# Substitutions in a nanobody designed against an acyl-CoA thioester hydrolase

The target was an acyl-CoA thioester hydrolase from Sphingomonadales.

Target sequence: MHHHEVSIAPGDIDHMGHVNNAVYLNWVQDAVVAYWEKVAPAEAVAGHLWVALKHEITYRRPAFLDDTVVATVIAEQVEGARAMFTTLIQRGEDVLVEVKSSWCALDTDTRRPVRVAKDLVRRFLG

Starting nanobody (numbered sequentially, not by an antibody scheme): EVQLLESGGGEVQPGGSLRLSCAASGFTISDYTMSWYRQAPGKQREWVSVIISGGAIAYAESVKGRFTISRDNAKNTLYLQMSSLRAEDTAVYYCAKVDVYVSIGSGFPEIYWGQGTLVTVKP

The two are predicted to dock like this:
């Protein structure tokens, strides 16, 4: 798993005084990107493109500008060209937002789906 | 708007050196995967080197030990130091910002290219 510190900017706050619901997706993408770049060799990062196919978001509690928020990324499954992640947006022990995502890996040159190599799968799953 | 402006190309003798620069605007280069590519006449564009946001670096085997990628975050500029140049290094060199991660609703992944800078290694 990967813990990613989130920087909340004033621009993230909506008219209701809390983080705009759409901003959480930006944080999810940032956290998943950071996780991939942490575990993958730089050549693999250069060789892969990723398309998010689906996000399922459950909003439990709002986040505010002064909060310290961490995005915790958990790789659930990586098989073939598909990867499934759960990202928990947390304030301390409180889960504010839960996001379940599926992604597809593409070859950078051909732009076609490409199988994630088993050695890369093991870096995520353990 | 993302803009990438390469410079530093030119003619050089075999064994010579050049430093390519890529001035970036519209984004912070240290937040993204940045790459150099090249395209020789009649050939497909090929990957040369990458530096990812966390600073990890990789090179194509053909240039390893001769080329060095780096960045100056204060100047928002990517560099490629080329040494021990060979005739087969003759190509147009491109700086690339690689958006390797997108949601399908926002489009497909993009590679943003500069205009290129020509490096010619004389026989």
């Amino acid at each position: 798993m990967h813990h990613h510190e989130v920087s909340i900017a004033p621009g993230d706050i909506d008219h209701m005084g809390h983080v705009n619901n759409a901003v959480y997706l930006n944080w999810v993408q940032d956290a998943v990107v950071a996780y991939w770049e942490k575990v993958a060799p730089a050549e693999a990062v250069a060789g892969h493109l990723w398309v998010a196919l689906k996000h399922e978001i459950t909003y439990r509690r709002p986040a505010f500008l002064d909060d310290t928020v961490v995005a915790t990324v958990i790789a659930e499954q990586v098989e073939g060209a598909r990867a499934m992640f759960t990202t928990l947006i947390q304030r301390g022990e409180d889960v504010l937002v839960e996001v379940k995502s599926s992604w597809c890996a593409l070859d950078t040159d051909t732009r076609r789906p490409v199988r994630v190599a088993k050695d890369l799968v093991r870096r995520f799953l353990g | 708007e993302v803009q990438l402006l390469e410079s530093g190309g030119g003619e050089v003798q075999p064994g010579g050196s050049l430093r390519l620069s890529c001035a970036a605007s519209g984004f912070t280069i240290s937040d993204y995967t940045m790459s150099w590519y090249r395209q020789a006449p009649g050939k497909q564009r090929e990957w040369v080197s990458v530096i990812i946001s966390g600073g990890a670096i990789a090179y194509a085997e053909s240039v390893k030990g001769r080329f060095t990628i780096s960045r100056d975050n204060a100047k928002n500029t990517l560099y490629l130091q080329m040494s021990s140049l060979r005739a087969e290094d003759t190509a147009v060199y491109y700086c690339a910002k690689v958006d390797v991660y997108v949601s399908i609703g926002s489009g497909f992944p993009e590679i943003y290219w500069g205009q290129g800078t020509l490096v010619t290694v004389k026989p």

All structures and binding outcomes described here were predicted by computation, and none was measured in an assay.

Step 1. Y101S replaced a CDR3 tyrosine that lay against target Gln29, Val33 and Trp103. The variant was predicted to bind worse than the starting design, which remained the parent sequence. No reliable binding pose emerged, but serine was probably too small to cover the surface occupied by the aromatic ring.

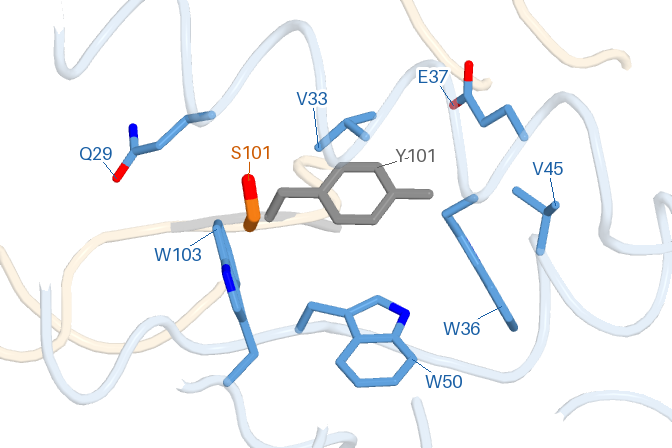
Y101S near target Gln29, Val33, Trp50 and Trp103, with the old side chain in gray, the new one in orange and target residues in blue. These views use one predicted model apiece and draw its polar contacts as dashes; some don't hold up in repeat predictions, and the text doesn't count them.

Step 2. A56S added a hydroxyl to a CDR2 alanine that only grazed target Ala42. Computed binding went down, and the alanine was kept. The variant could not be placed with confidence, and so slight an original contact did not explain the loss.

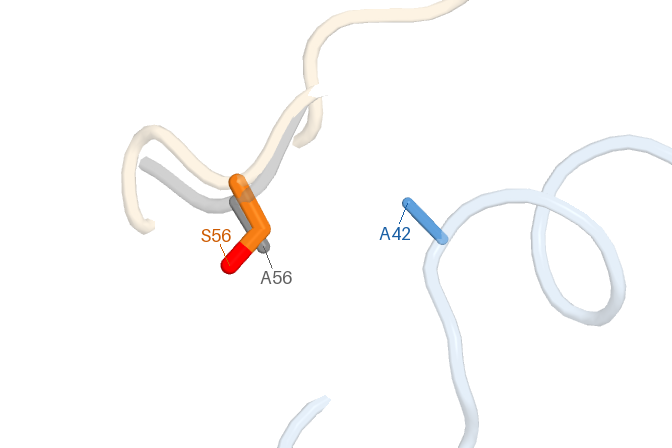
A56S beside target Ala42.

Step 3. In CDR3, S103P changed a serine in marginal contact with target Gln29, Ala52 and His55. It underperformed the parent sequence in silico and was dropped. Its pose was uncertain, though proline may have restricted a stretch of backbone running alongside the target's strand.

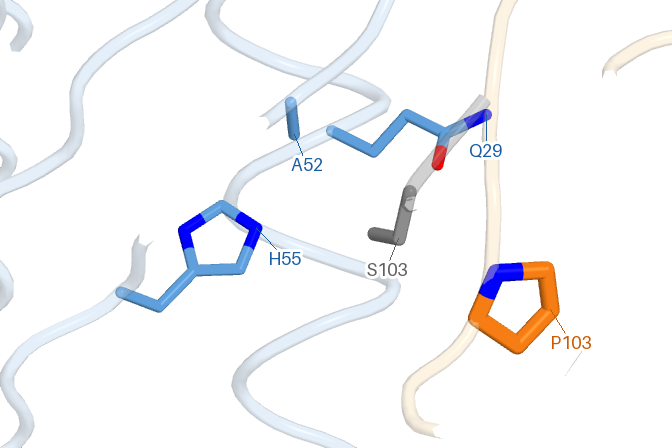
S103P laid onto the earlier design's pose, with target Gln29, Ala52 and His55.

Step 4. V102Y enlarged a CDR3 valine whose backbone formed hydrogen bonds with the backbone of target Trp50 and Ala52. The substitution was predicted to be damaging and was not retained. The model gave no dependable complex, possibly because the bulky ring could not fit where the two backbones ran so close together.

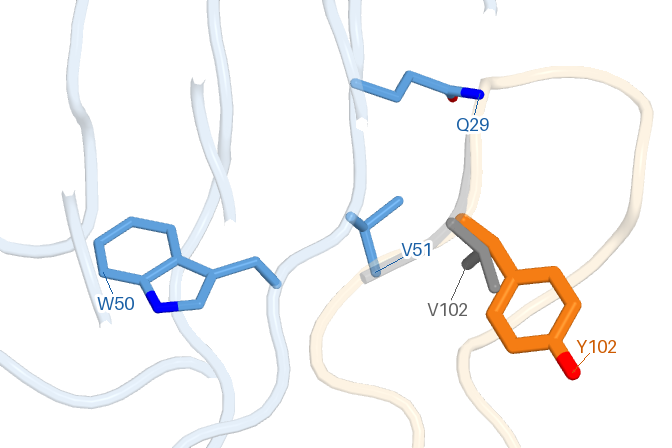
V102Y with target Gln29, Trp50 and Val51.

Step 5. V98T exchanged a CDR3 valine, which brushed target Leu49, for a polar residue of similar shape. This was expected to hurt binding, so the valine stayed. No trustworthy pose was obtained, and the faint contact with Leu49 left the cause unclear.

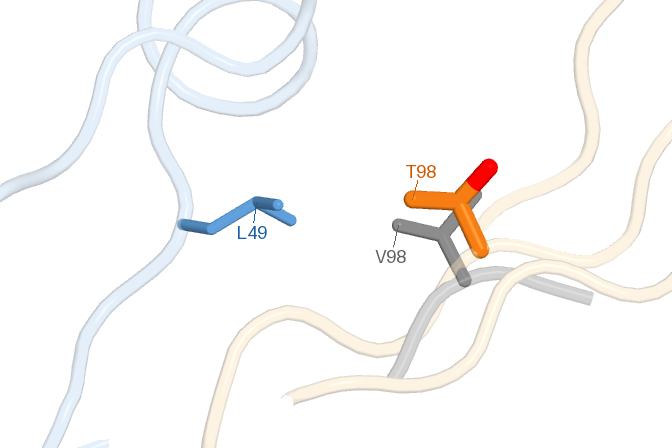
V98T beside target Leu49.

Step 6. D99P replaced the next CDR3 residue, an aspartate that also scarcely reached target Leu49. Computed binding rose sharply, and the variant became the parent sequence. Pro99 packed against Leu49, as did binder Val102, while binder Thr33 and Val100 gained contacts with target Ala46 and Val45, respectively. In exchange, binder Trp47 left target Ala46, binder Ile104 left target Val51, and Val102 lost its backbone bond to target Ala52. Proline probably helped by removing a charge beside a hydrophobic patch and by stiffening the loop in a suitable shape.

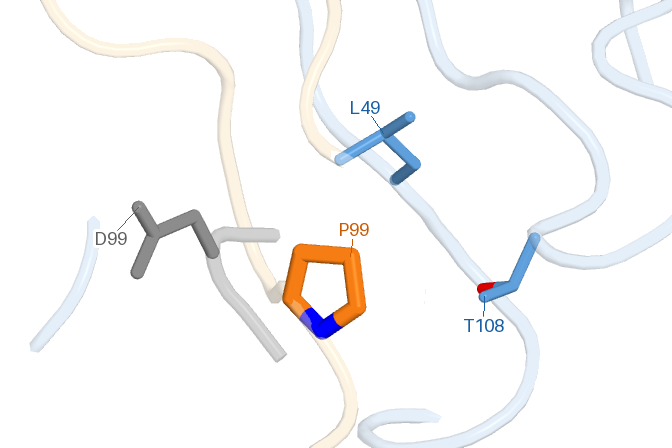
D99P with target Leu49 and Thr108.

Step 7. I104P altered a CDR3 isoleucine that now rested on target Leu25 and Gln29. The substitution was predicted to be tolerated, with binding about unchanged, and was not carried forward. Pro104 kept only the Gln29 contact, while binder Glu110 gained a salt bridge with target Arg111. The loss and the gain may have offset each other.

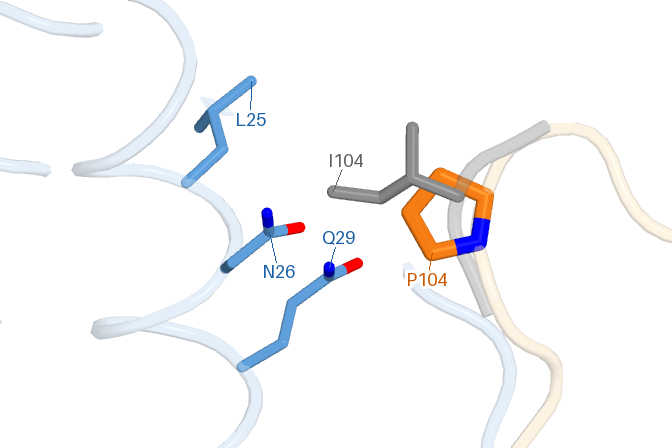
I104P with target Leu25, Asn26 and Gln29.

Step 8. In CDR2, I52Y replaced an isoleucine packed against target Glu37, Ala42 and Val45. The variant was predicted to bind far worse and was discarded. It had no well-defined pose, which suggested that the space among these helical residues could hold a branched aliphatic chain but not a tyrosine ring.

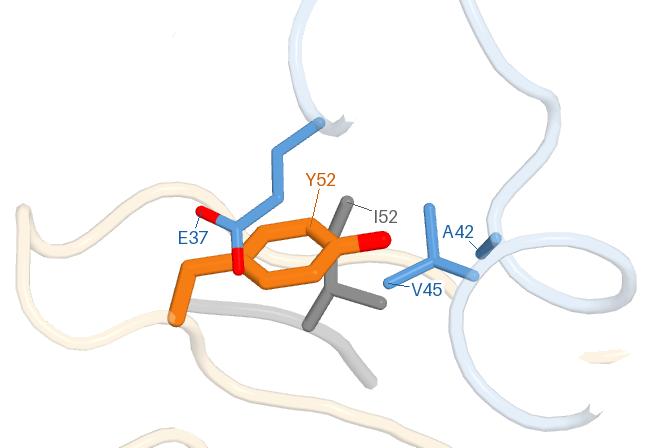
I52Y with target Glu37, Ala42 and Val45.

Step 9. V102P changed the CDR3 valine that now packed against target Leu49 and Val51 and shared a backbone hydrogen bond with Trp50. Computed binding fell, leaving the parent sequence unchanged. Pro102 touched target Gln29, Trp50, Val51, Ala52 and Trp103, but the backbone bonds from binder positions 100 and 102 to Trp50 disappeared, and binder Ser103 paired with Trp50 and Ala52 instead. Proline has no amide hydrogen to donate, and it probably forced a less favorable pairing that the added packing could not repay.

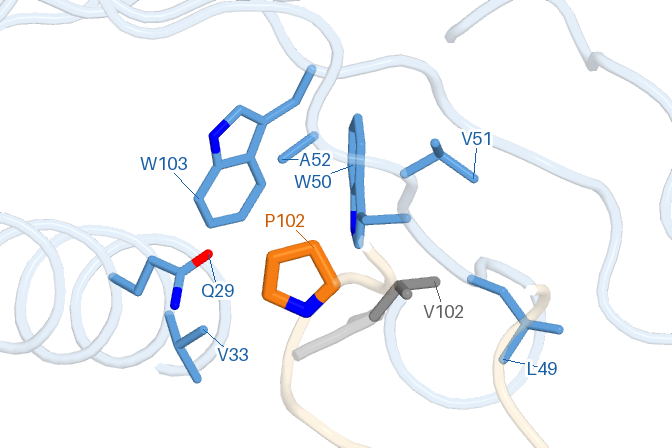
V102P with target Gln29, Leu49, Trp50, Val51, Ala52 and Trp103.

Step 10. S53R replaced a CDR2 serine that was hydrogen-bonded to target Glu37. The variant outperformed the parent sequence in silico and took its place, carrying both D99P and S53R. Arg53 lay against Glu37 and formed a salt bridge with it. The pairing of opposite charges apparently outweighed a lost contact between binder Val102 and target Val51.

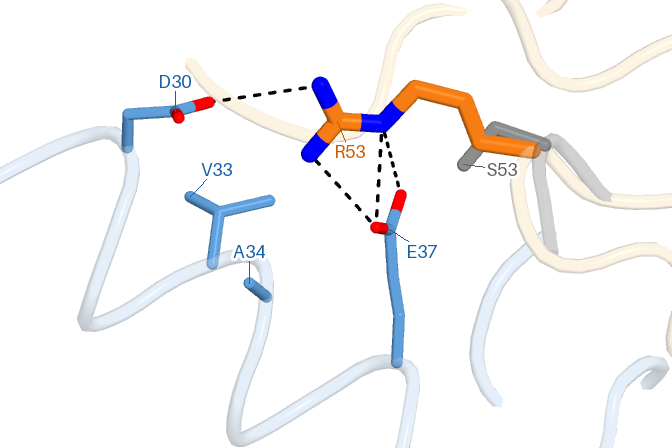
S53R with target Asp30, Val33, Ala34 and Glu37.

Step 11. In CDR1, S35R replaced a serine that lightly touched target Ala46. The substitution was predicted to be highly damaging and was left out. Arg35 nevertheless packed against Ala46, bonded to its backbone and formed a salt bridge with target Asp109, which also gained a hydrogen bond from binder Tyr37. Meanwhile, binder Thr33 and Val98 lost their packing on Ala46, and binder Val100 left target Val45. The long side chain may have pried open a close-fitting patch that mattered more than the new polar bonds.

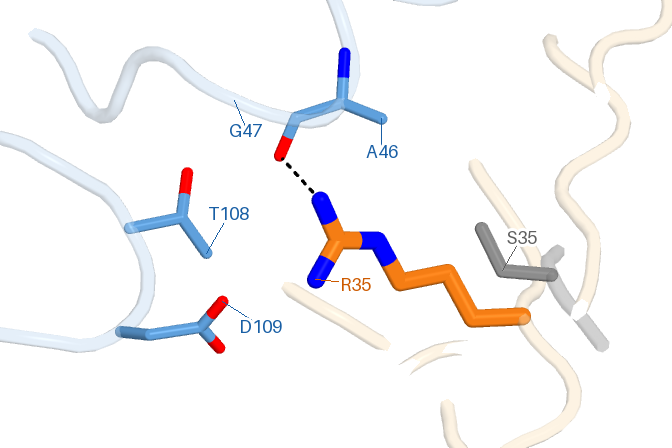
S35R with target Ala46, Gly47, Thr108 and Asp109.

Step 12. I111V shortened a CDR3 isoleucine that sat against Thr108 in a target loop. Computed binding dropped steeply, and the isoleucine was retained. Val111 hardly reached Thr108, suggesting that the missing methyl group was needed for packing, although the effect was large for so local a change.

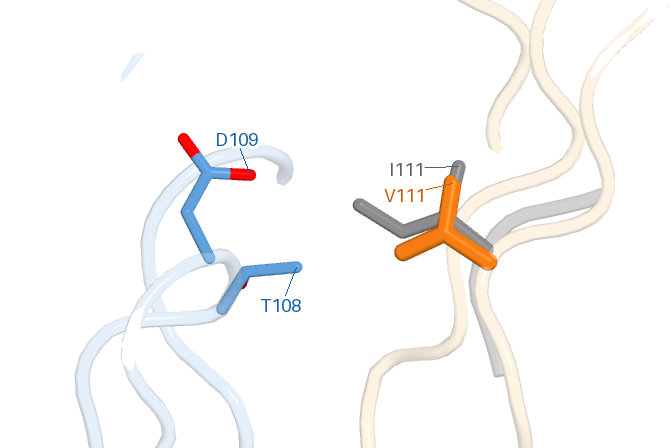
I111V with target Thr108 and Asp109.

Step 13. V100M lengthened a CDR3 valine that contacted target Val33 and Val45 and paired with the backbone of Trp50. The variant was predicted to bind worse and was set aside. Met100 merely skimmed Val33. Contacts appeared elsewhere with target Val51 and Asp109, but binder Thr33 and Val98 came away from target Ala46, and binder Val102 from target Leu49. The longer chain probably fitted poorly and displaced the loop.

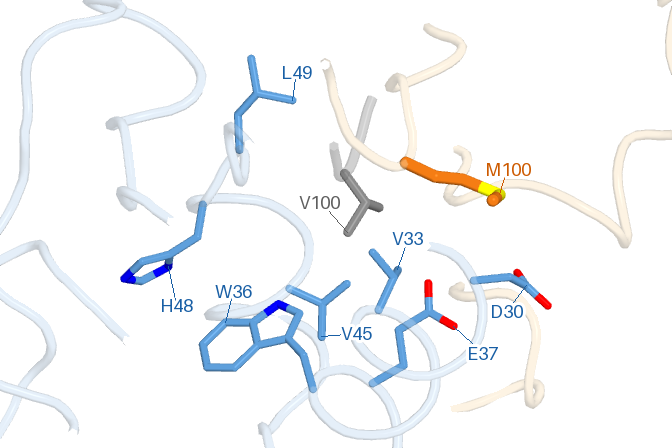
V100M with target Val33, Trp36, Glu37, Val45 and Leu49.

Step 14. A58L enlarged a CDR2 alanine lying against target Ala42 and Glu43. It underperformed by a wide margin in silico and was not adopted. No convincing pose was found, and the likeliest reason was that the target helix approached too closely to leave room for leucine.

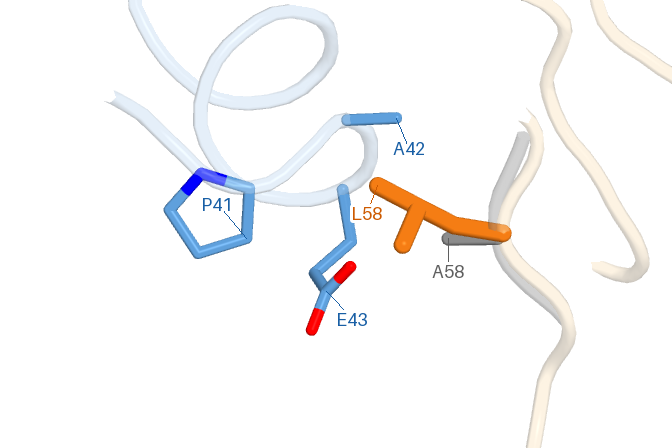
A58L laid onto the earlier design's pose, with target Pro41, Ala42 and Glu43.

Step 15. I111L swapped the CDR3 isoleucine on target Thr108 for its isomer. The substitution was expected to hurt binding severely, and the parent sequence stood. Leu111 made only glancing contact with Thr108, and binder Thr33 and Val98 lost their packing on target Ala46, although binder Ile104 reached target Val51. Together with the valine result, this suggested that the position depended on the particular shape of isoleucine as well as on hydrophobicity.

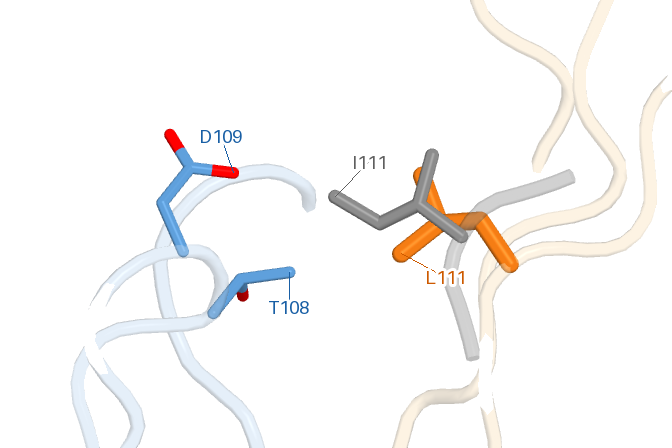
I111L with target Thr108 and Asp109.

Step 16. I104R put a charged residue in place of the CDR3 isoleucine on target Leu25 and Gln29. Computed binding went down, so the substitution was dropped. Arg104 formed a backbone hydrogen bond with target Ala52, and binder Val102 regained target Val51, but the packing on Leu25 and Gln29 was gone. Since the tolerated proline had kept the Gln29 contact, a nonpolar group there appeared to be useful.

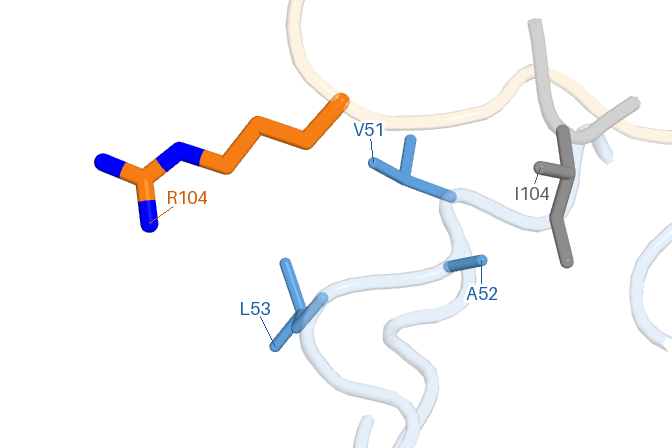
I104R with the old binder laid onto the new pose, near target Val51, Ala52 and Leu53.

Step 17. G54N added a side chain at a CDR2 glycine that had no consistent contact with the target. The substitution was predicted to be advantageous and joined the parent sequence. Asn54 formed a hydrogen bond with the backbone of target Glu37, and binder Phe108 gained packing on target Val51. The amide probably gave CDR2 a further anchor beside the Arg53 salt bridge.

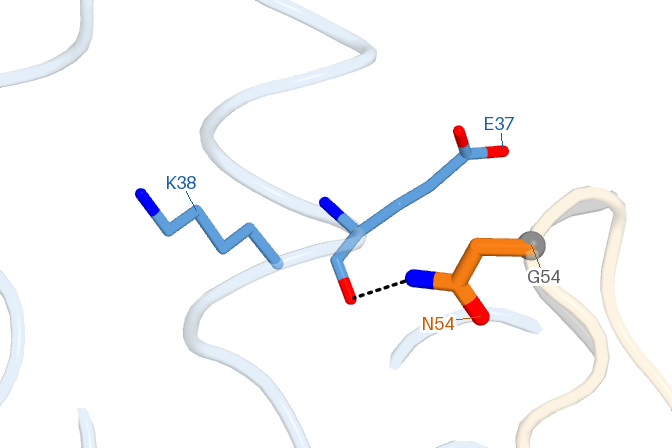
G54N with target Glu37 and Lys38.

The best design overall combined D99P, S53R and G54N. It was predicted to bind far better than the starting nanobody, and its interface was modelled with confidence.

Final sequence: EVQLLESGGGEVQPGGSLRLSCAASGFTISDYTMSWYRQAPGKQREWVSVIIRNGAIAYAESVKGRFTISRDNAKNTLYLQMSSLRAEDTAVYYCAKVPVYVSIGSGFPEIYWGQGTLVTVKP

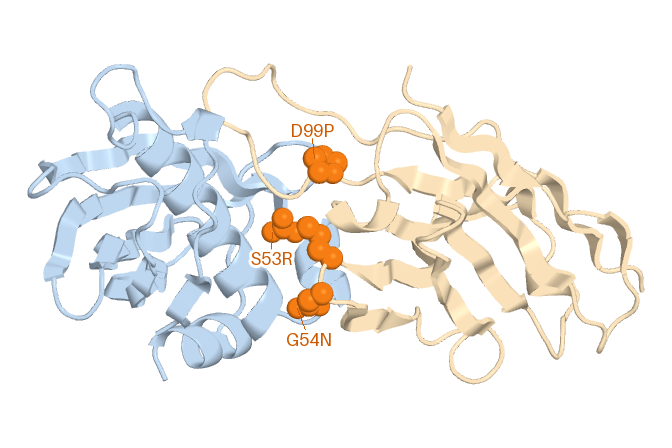
The whole final complex, with the target in pale blue, the binder in pale orange and the side chains that differ from the start as orange spheres.

Against this target, the predictions favored a largely nonpolar CDR3 running along the strand that contains target Leu49, Trp50 and Val51. Compact valines at binder positions 100 and 102 made the backbone bonds to Trp50, and proline suited position 99, against target Leu49 and Thr108. Position 101 favored a large aromatic residue over target Gln29, Val33, Trp50 and Trp103. Position 104 accepted isoleucine or proline, whereas position 111 strongly preferred isoleucine to valine or leucine.

On the target's helices, the predictions favored close nonpolar packing with polar partners for Glu37. Binder Thr33, Val50, Ile52, Ala58 and Val98 together covered target Ala42, Val45 and Ala46. A positive side chain at binder position 53 and a hydrogen-bonding amide at 54 engaged the side chain and backbone of Glu37, respectively.

The changes to avoid in the binder, according to the predictions, were added bulk at positions 35, 52, 58, 100 and 102, a small residue at 101, proline at 102 or 103, a hydroxyl at 56 or 98, and arginine at 104. New contacts were generally not expected to help when they displaced the packing on target Val45 and Ala46 or shifted the backbone pairing with Trp50.